# Minibinder design review: AcrIIA9 family protein

The target is a Cas9 inhibitor AcrIIA9 family protein from Anaerotignum.

Target sequence: MGKIEDAIKKINTEIQKEPSNRYLALVGEHIIDNITSEAAAEKVLKEEKTLAKALGGIQNKASKQKTGNCAVIEDAVVYGWAREYFGLTANPQAPAEEAKKGVCVSLEDFL

Starting binder sequence: QSVFLTARRSRIPGSGEEYLIIKFRAETEKELEEVIKAIEEILKEEKVKNAEEILRIVRETVKKKPGKKFLVFQLN

Co-folded model of the target and the binder:
């Protein structure tokens, strides 16, 4: 329980380092939604795991799906790759109920 | 109503590859046309040579399954 809050703070801290980077924020908010257990939180809290590295992994996978010089990818697939990086792929996600009150992640934030 | 994200350059260390990432949503034909216009302007600004092919891929992908997408394209 404290670990879940710590993991959320870690991701939010990284988002706030680049507040204009909507790509990083969207991926980070998805990861926060998937910190639903202490086991998930422990995986996110690993010091070597960062959002920046998760984005690098996403870019590598996207480059393998290119047609010519572009790929158009379902957002769910991109988010799945982010979960893979943090080791969360075994957990079907549901919004964390405590997060509803203070943080409405994934609440249709489209731009 | 615009439904697109800002582009972000991302560079892969060691290779010199740069990418632009555009998050967008297109649920209807009207939204798709708006997204296409916005992406086309970005591609023109970046002087992308195969813009027509990219826009065709976006159209085909959205027509098969409307919704939220990431467009990832390599600048170099």
């Amino acid at each position: 329980m404290g670990k879940i809050e710590d993991a959320i703070k870690k991701i939010n801290t990284e988002i706030q380092k680049e507040p204009s980077n909507r790509y990083l924020a969207l991926v980070g908010e998805h990861i926060i939604d998937n910190i639903t257990s202490e086991a998930a939180a422990e995986k996110v809290l690993k010091e070597e795991k960062t959002l920046a590295k998760a984005l690098g992994g996403i870019q590598n996978k996207a480059s393998k799906q290119k047609t010519g010089n572009c790929a158009v990818i379902e957002d769910a697939v991109v988010y799945g790759w982010a979960r893979e990086y943090f080791g969360l792929t075994a957990n079907p996600q549901a919004p964390a109920e405590e997060a509803k009150k203070g943080v409405c992640v994934s609440l249709e934030d489209f731009l | 109503q615009s439904v697109f994200l800002t582009a972000r350059r991302s560079r892969i260390p060691g290779s010199g590859e740069e990418y632009l990432i555009i998050k967008f949503r297109a649920e209807t034909e009207k939204e798709l046309e708006e997204v296409i216009k916005a992406i086309e302007e970005i591609l023109k600004e970046e002087k992308v040579k195969n813009a027509e092919e990219i826009l065709r891929i976006v159209r085909e992908t959205v027509k098969k399954k409307p919704g939220k997408k990431f467009l990832v394209f390599q600048l170099n």

All structures and binding outcomes here are computed predictions, not laboratory measurements.

## The third strand and its surroundings

The first variant swaps binder Ser10 to Leu and Phe70 to Leu. Ser10 touches target Gln59, while Phe70, on the third strand, sits among target Tyr23, Asp75, Val78 and Tyr79. The binder bearing both swaps is predicted to fall far short of the starting design. No reliable bound structure emerges. Leucine may fill that partly aromatic site poorly, but either swap could be responsible.

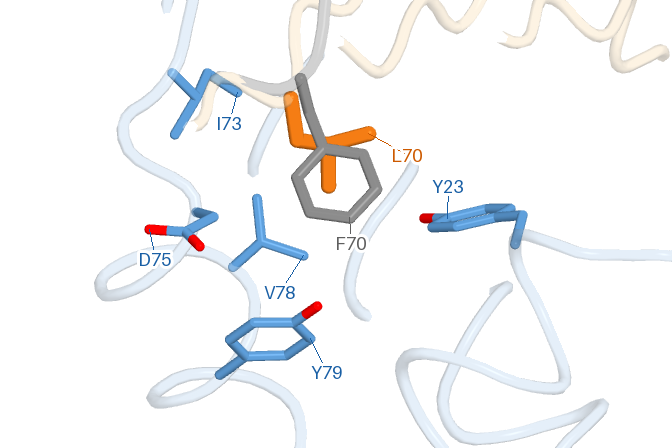
Phe70 to Leu on the earlier pose, with the old side chain gray, the new one orange, and target Tyr23, Asp75, Val78 and Tyr79 blue. These views use one predicted model apiece and draw its polar contacts as dashes; the description keeps to bonds found in a majority of the models.

Next come binder Arg25 to Trp and Asn50 to Gln. Arg25, on the second strand, has no consistent partner, and loop residue Asn50 hydrogen bonds to target Asn69. This variant is modelled to engage the target much less strongly than the start. Its placement is too uncertain to show why.

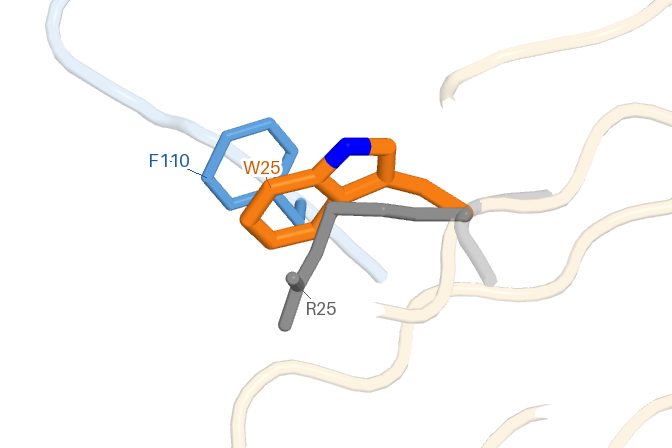
Arg25 to Trp, laid onto the earlier pose, with target Phe110.

Binder Ile57 to Gln is paired with Gln74 to Ile. Ile57, on the second helix, rests against target Thr67 and Cys70, and third-strand Gln74 hydrogen bonds to target Lys66 and Asn69. Predicted affinity is compromised, so the start stays in place. In a shifted pose, Gln57 bonds to the target's Thr67 backbone but leaves Cys70, while Ile74 loses the glutamine's hydrogen bonds. Either loss could matter.

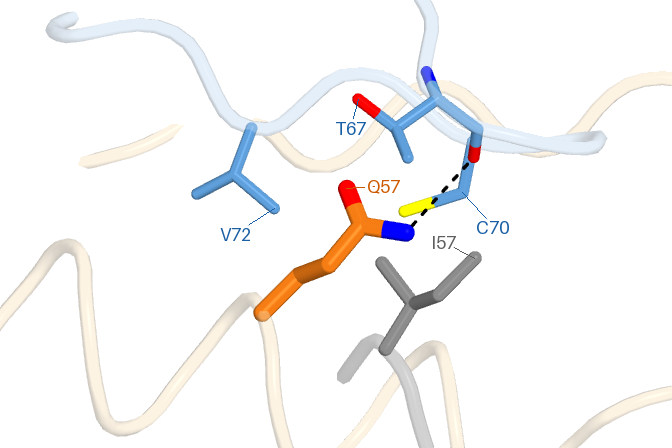
Ile57 to Gln beside target Thr67, Cys70 and Val72.

## The pocket between target Tyr23 and Ala62

Binder Val72 to Tyr changes a third-strand residue that pairs its backbone with target Ala71 and otherwise touches only target Ala62. Predicted affinity improves greatly over the start, making this the best design so far. As the pose adjusts, Tyr72 keeps the pairing, contacts target Tyr23, Ile58, Ala62, Ile73 and Val78, and hydrogen bonds to that Tyr23. It probably fills a largely hydrophobic pocket that valine is too short to occupy.

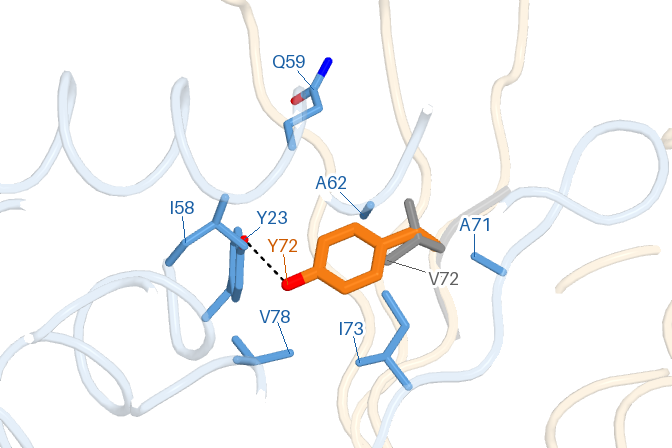
Val72 to Tyr among target Tyr23, Ile58, Ala62, Ile73 and Val78.

Binder Tyr72 to Ala replaces the ring in that pocket with a methyl group. Placed in the best design so far, it seems highly unfavorable to predicted binding. The model finds no dependable pose, consistent with a need to fill the pocket. Tyr72 stays.

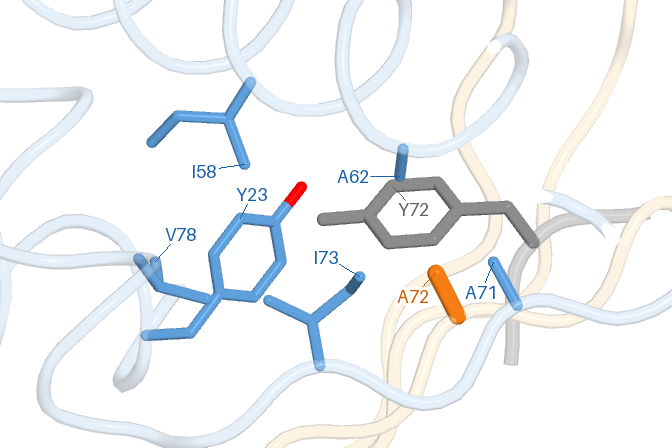
Tyr72 to Ala with target Tyr23, Ile58, Ala62, Ile73 and Val78.

## Around target Glu74 and Asp75, and the binder's N-terminus

One variant changes each binder strand: Ser10 to His, Lys23 to Tyr and Lys69 to Tyr. Ser10 now lacks a steady contact, Lys23 lies against target Leu26 and Asp75, and Lys69 touches target Val72 and forms a salt bridge with target Glu74. The variant behaves as an improved binder in the prediction, and all three swaps carry forward.

The pose shifts, and His10 meets target Tyr23. Binder Tyr23 keeps the lysine's contacts and adds a hydrogen bond to target Asp75. Tyr69 lies along target Val72, Ile73 and Glu74, while binder Lys65 takes over the salt bridge. The rings may cover the surface better, though no single swap can be credited.

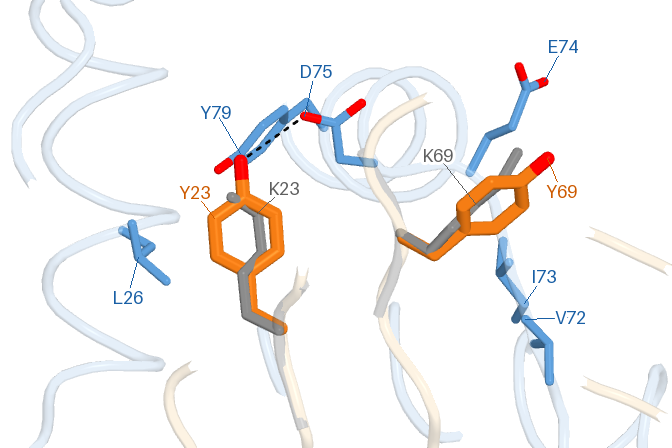
Lys23 to Tyr and Lys69 to Tyr, with the old binder laid onto the new pose, near target Leu26, Val72, Glu74 and Asp75.

Binder Ser2 to Thr alters a loop residue with no lasting target contact. The binder bearing it is predicted to perform like the best design so far. Threonine finds no partner either, and Ser2 stays.

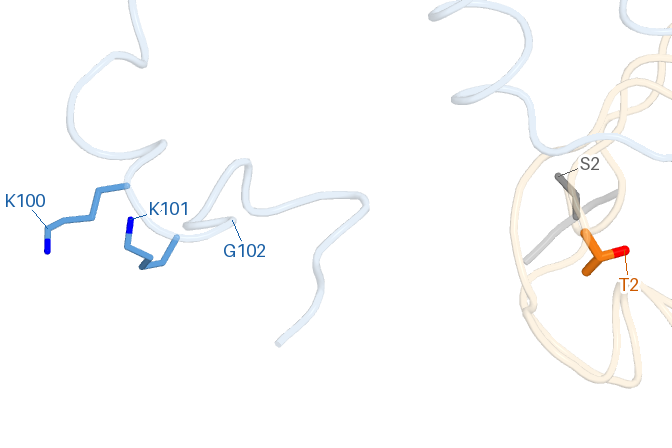
Ser2 to Thr with target Lys100, Lys101 and Gly102.

Binder Tyr69 to His puts a smaller ring where tyrosine covers target Val72, Ile73 and Glu74. This variant is expected to engage the target about as strongly as the best design so far. Histidine touches the same residues, suggesting that a smaller ring suffices. Tyr69 is kept.

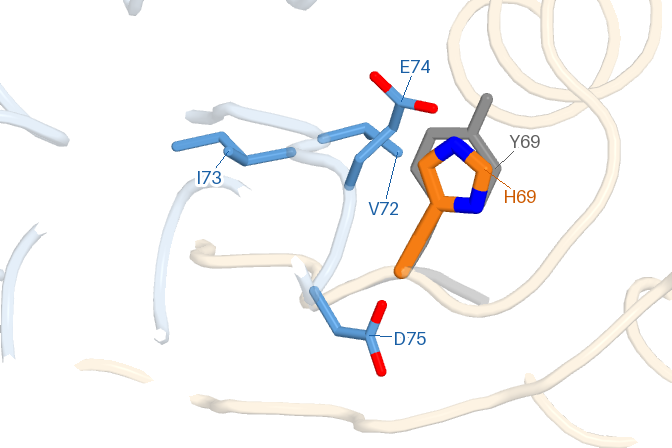
Tyr69 to His, with the old binder laid onto the new pose, along target Val72, Ile73 and Glu74.

Binder Arg11 to Lys comes with Tyr69 to Lys and Tyr72 to Val. First-strand Arg11 has no regular partner, Tyr69 lies along the target strand, and Tyr72 contacts target Tyr23, Ala62 and Ile73. Computed affinity is severely compromised, and none of the swaps is kept. Lys11 stays unengaged, and Lys69 regains the salt bridge to target Glu74 as binder Lys65 loses it. Binder Val72 reaches only Ala62 in the target pocket, the likeliest cause given the earlier single swap there.

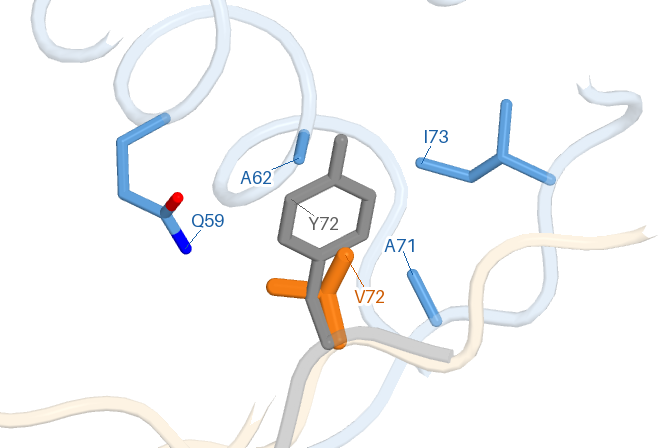
Tyr72 to Val, with the old binder laid onto the new pose, near target Gln59, Ala62, Ala71 and Ile73.

Binder Tyr69 to Met replaces the ring over target Val72, Ile73 and Glu74 with a flexible chain. Predicted affinity is roughly retained, and the best design so far is unchanged. Methionine still touches target Val72 and Glu74, so an aromatic ring appears optional.

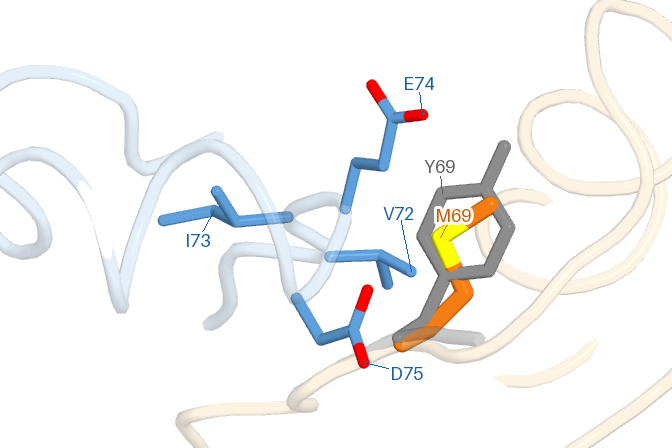
Tyr69 to Met beside target Val72, Ile73, Glu74 and Asp75.

Binder Ser2 to Glu adds a negative charge at the unengaged N-terminal position. It seems inconsequential for predicted binding and is not adopted. Glutamate also forms no stable contact, which probably explains the indifference.

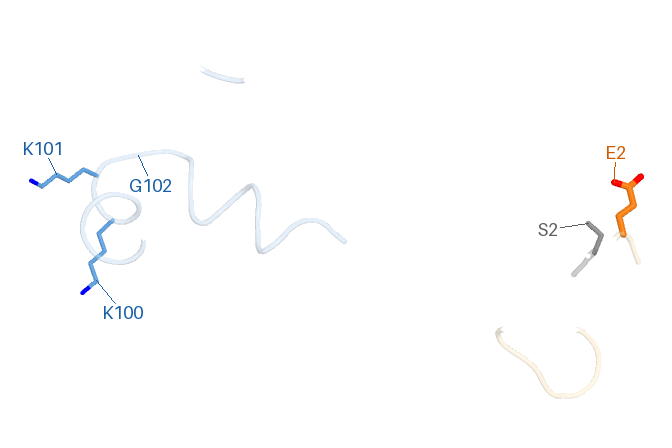
Ser2 to Glu with target Lys100, Lys101 and Gly102.

## The Asn21 loop of the target and the binder's helices

Binder Arg8 to Ala is combined with Thr61 to Ser. First-strand Arg8 hydrogen bonds to target Asn21, and Thr61, on the second helix, touches target Val72. The variant behaves as an improved binder in the model and becomes the best design so far.

Ala8 only grazes the target, and Ser61 keeps the threonine's contact. In the shifted pose, binder His10 bonds to target Asn21 and meets target Leu55, while binder Ile57 reaches target Val72. Smaller side chains may let their neighbours settle better, but the two swaps are not tested separately.

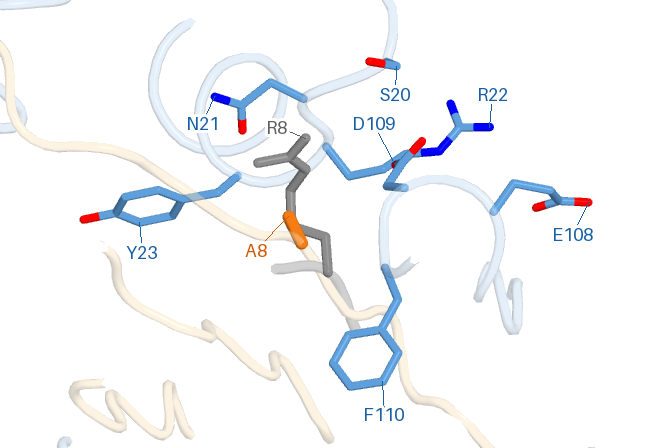
Arg8 to Ala near target Ser20, Asn21, Arg22 and Tyr23.

The next binder swaps are Ile21 to Val, Ile42 to Val and Val58 to Leu. Second-strand Ile21 contacts target Tyr23, first-helix Ile42 contacts target Leu107, and second-helix Val58 brushes target Val72. The binder bearing them is predicted to underperform the best design so far and is set aside. Val21 and Leu58 keep the same partners, while Val42 meets target Phe110 instead. The recently gained links from binder His10 to target Asn21 and binder Ile57 to target Val72 disappear, perhaps through subtle repacking of the binder.

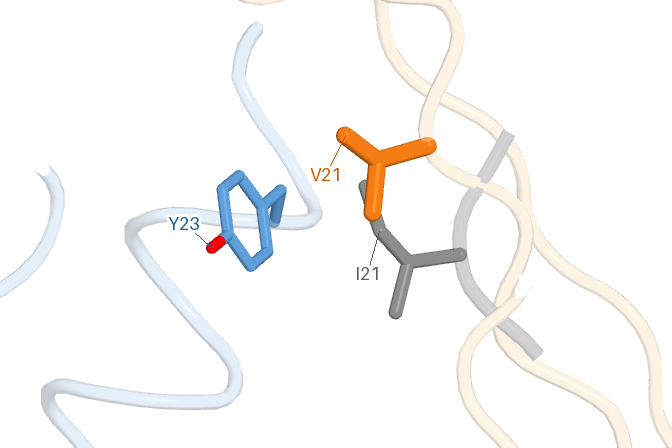
Ile21 to Val beside target Tyr23.

## Both faces of the third strand

Binder Tyr72 to Leu exchanges the ring that touches target Tyr23, Ala62 and Ile73 for an aliphatic side chain. The variant is modelled to engage the target about as strongly as the best design so far, which keeps Tyr72. Leucine retains the backbone pairing and contact with target Ile73. Valine does not reach that residue, so reach may matter more than tyrosine's hydrogen bond.

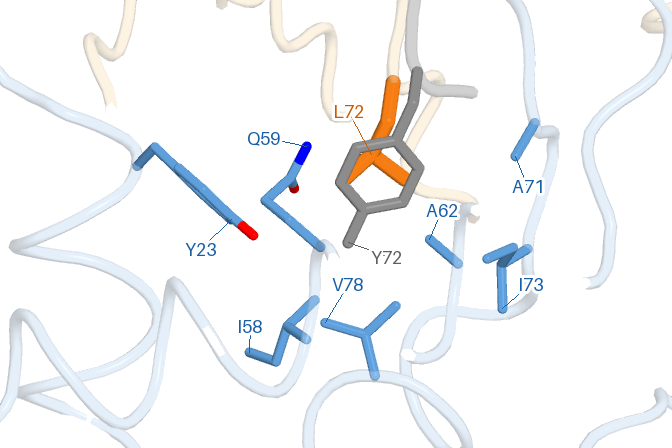
Tyr72 to Leu among target Tyr23, Ile58, Ala62 and Ile73.

Binder Leu71 to Tyr enlarges a side chain on the strand's opposite face, where leucine rests on target Cys70. Predicted affinity is heavily compromised, and Leu71 stays. Tyr71 touches target Val72 instead, the pose moves, and binder Ile54, Ile57 and Phe73 lose contacts with target Cys70, Val72 and Asn69, respectively. The ring probably crowds the junction between the binder's second helix and the target strand.

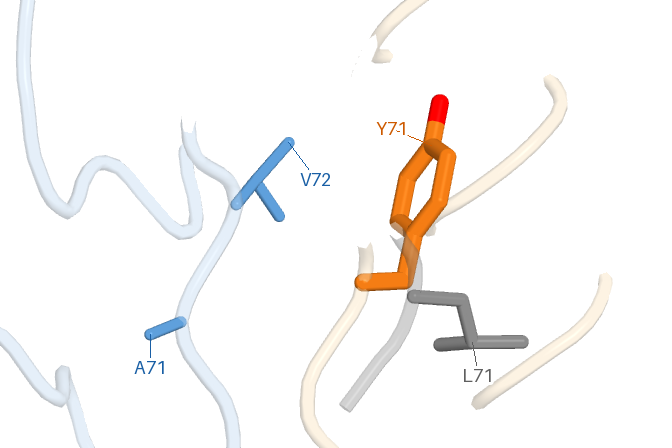
Leu71 to Tyr, with the old binder laid onto the new pose, beside target Ala71 and Val72.

Binder Glu46 to His accompanies Tyr72 to Phe. First-helix Glu46 touches target Phe110, and Tyr72 hydrogen bonds to target Tyr23 in the pocket. Computed affinity is essentially retained, and neither swap is adopted. His46 has no steady contact, while Phe72 nestles among target Tyr23, Ile58, Gln59, Ala62, Ile73 and Val78. Unless the swaps offset each other, the hydroxyl again looks dispensable.

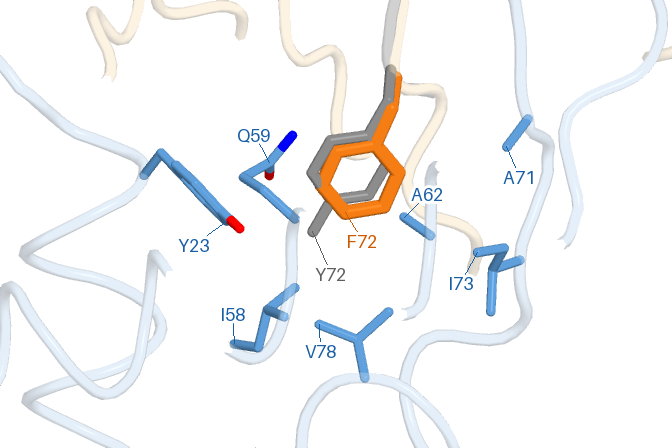
Tyr72 to Phe among target Tyr23, Ile58, Gln59, Ala62, Ile73 and Val78.

## The interface as a whole

The best design overall carries Arg8 to Ala, Ser10 to His, Lys23 to Tyr, Thr61 to Ser, Lys69 to Tyr and Val72 to Tyr. It is predicted to bind far better than the start, with a confidently modelled interface.

Final binder sequence: QSVFLTAARHRIPGSGEEYLIIYFRAETEKELEEVIKAIEEILKEEKVKNAEEILRIVRESVKKKPGKYFLYFQLN

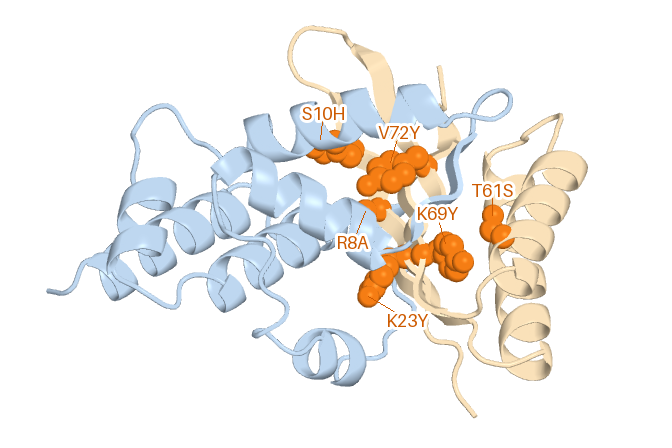
The final complex, with the target pale blue, the binder pale orange and side chains that differ from the start as orange spheres.

The predictions favor a binder strand whose positions 68, 70 and 72 pair with the backbone of target Asp75, Ile73 and Ala71. The clearest preference is at binder position 72, for a hydrophobic side chain long enough to reach target Ile73. Tyrosine, leucine and apparently phenylalanine serve, while valine and alanine fare much worse. Binder position 71 favors leucine against target Cys70 over the bulkier tyrosine.

Around this core, the favored binder has His10 by target Asn21 and Tyr23, a tyrosine at position 23 bonding to target Asp75, and small residues at 8 and 61, all supported only by combined swaps. Binder position 69 accepts tyrosine, histidine or methionine, and the swaps at position 2 make little difference.

The predictions also favor keeping binder Phe70 in its partly aromatic site, Ile57 against target Thr67 and Val72, and the polar Asn50 and Gln74 by target Asn69 and Lys66. These are only ever changed alongside other residues, so their individual importance is uncertain. Changing binder Ile21, Ile42 and Val58 together is best avoided, since even conservative swaps there lower predicted binding.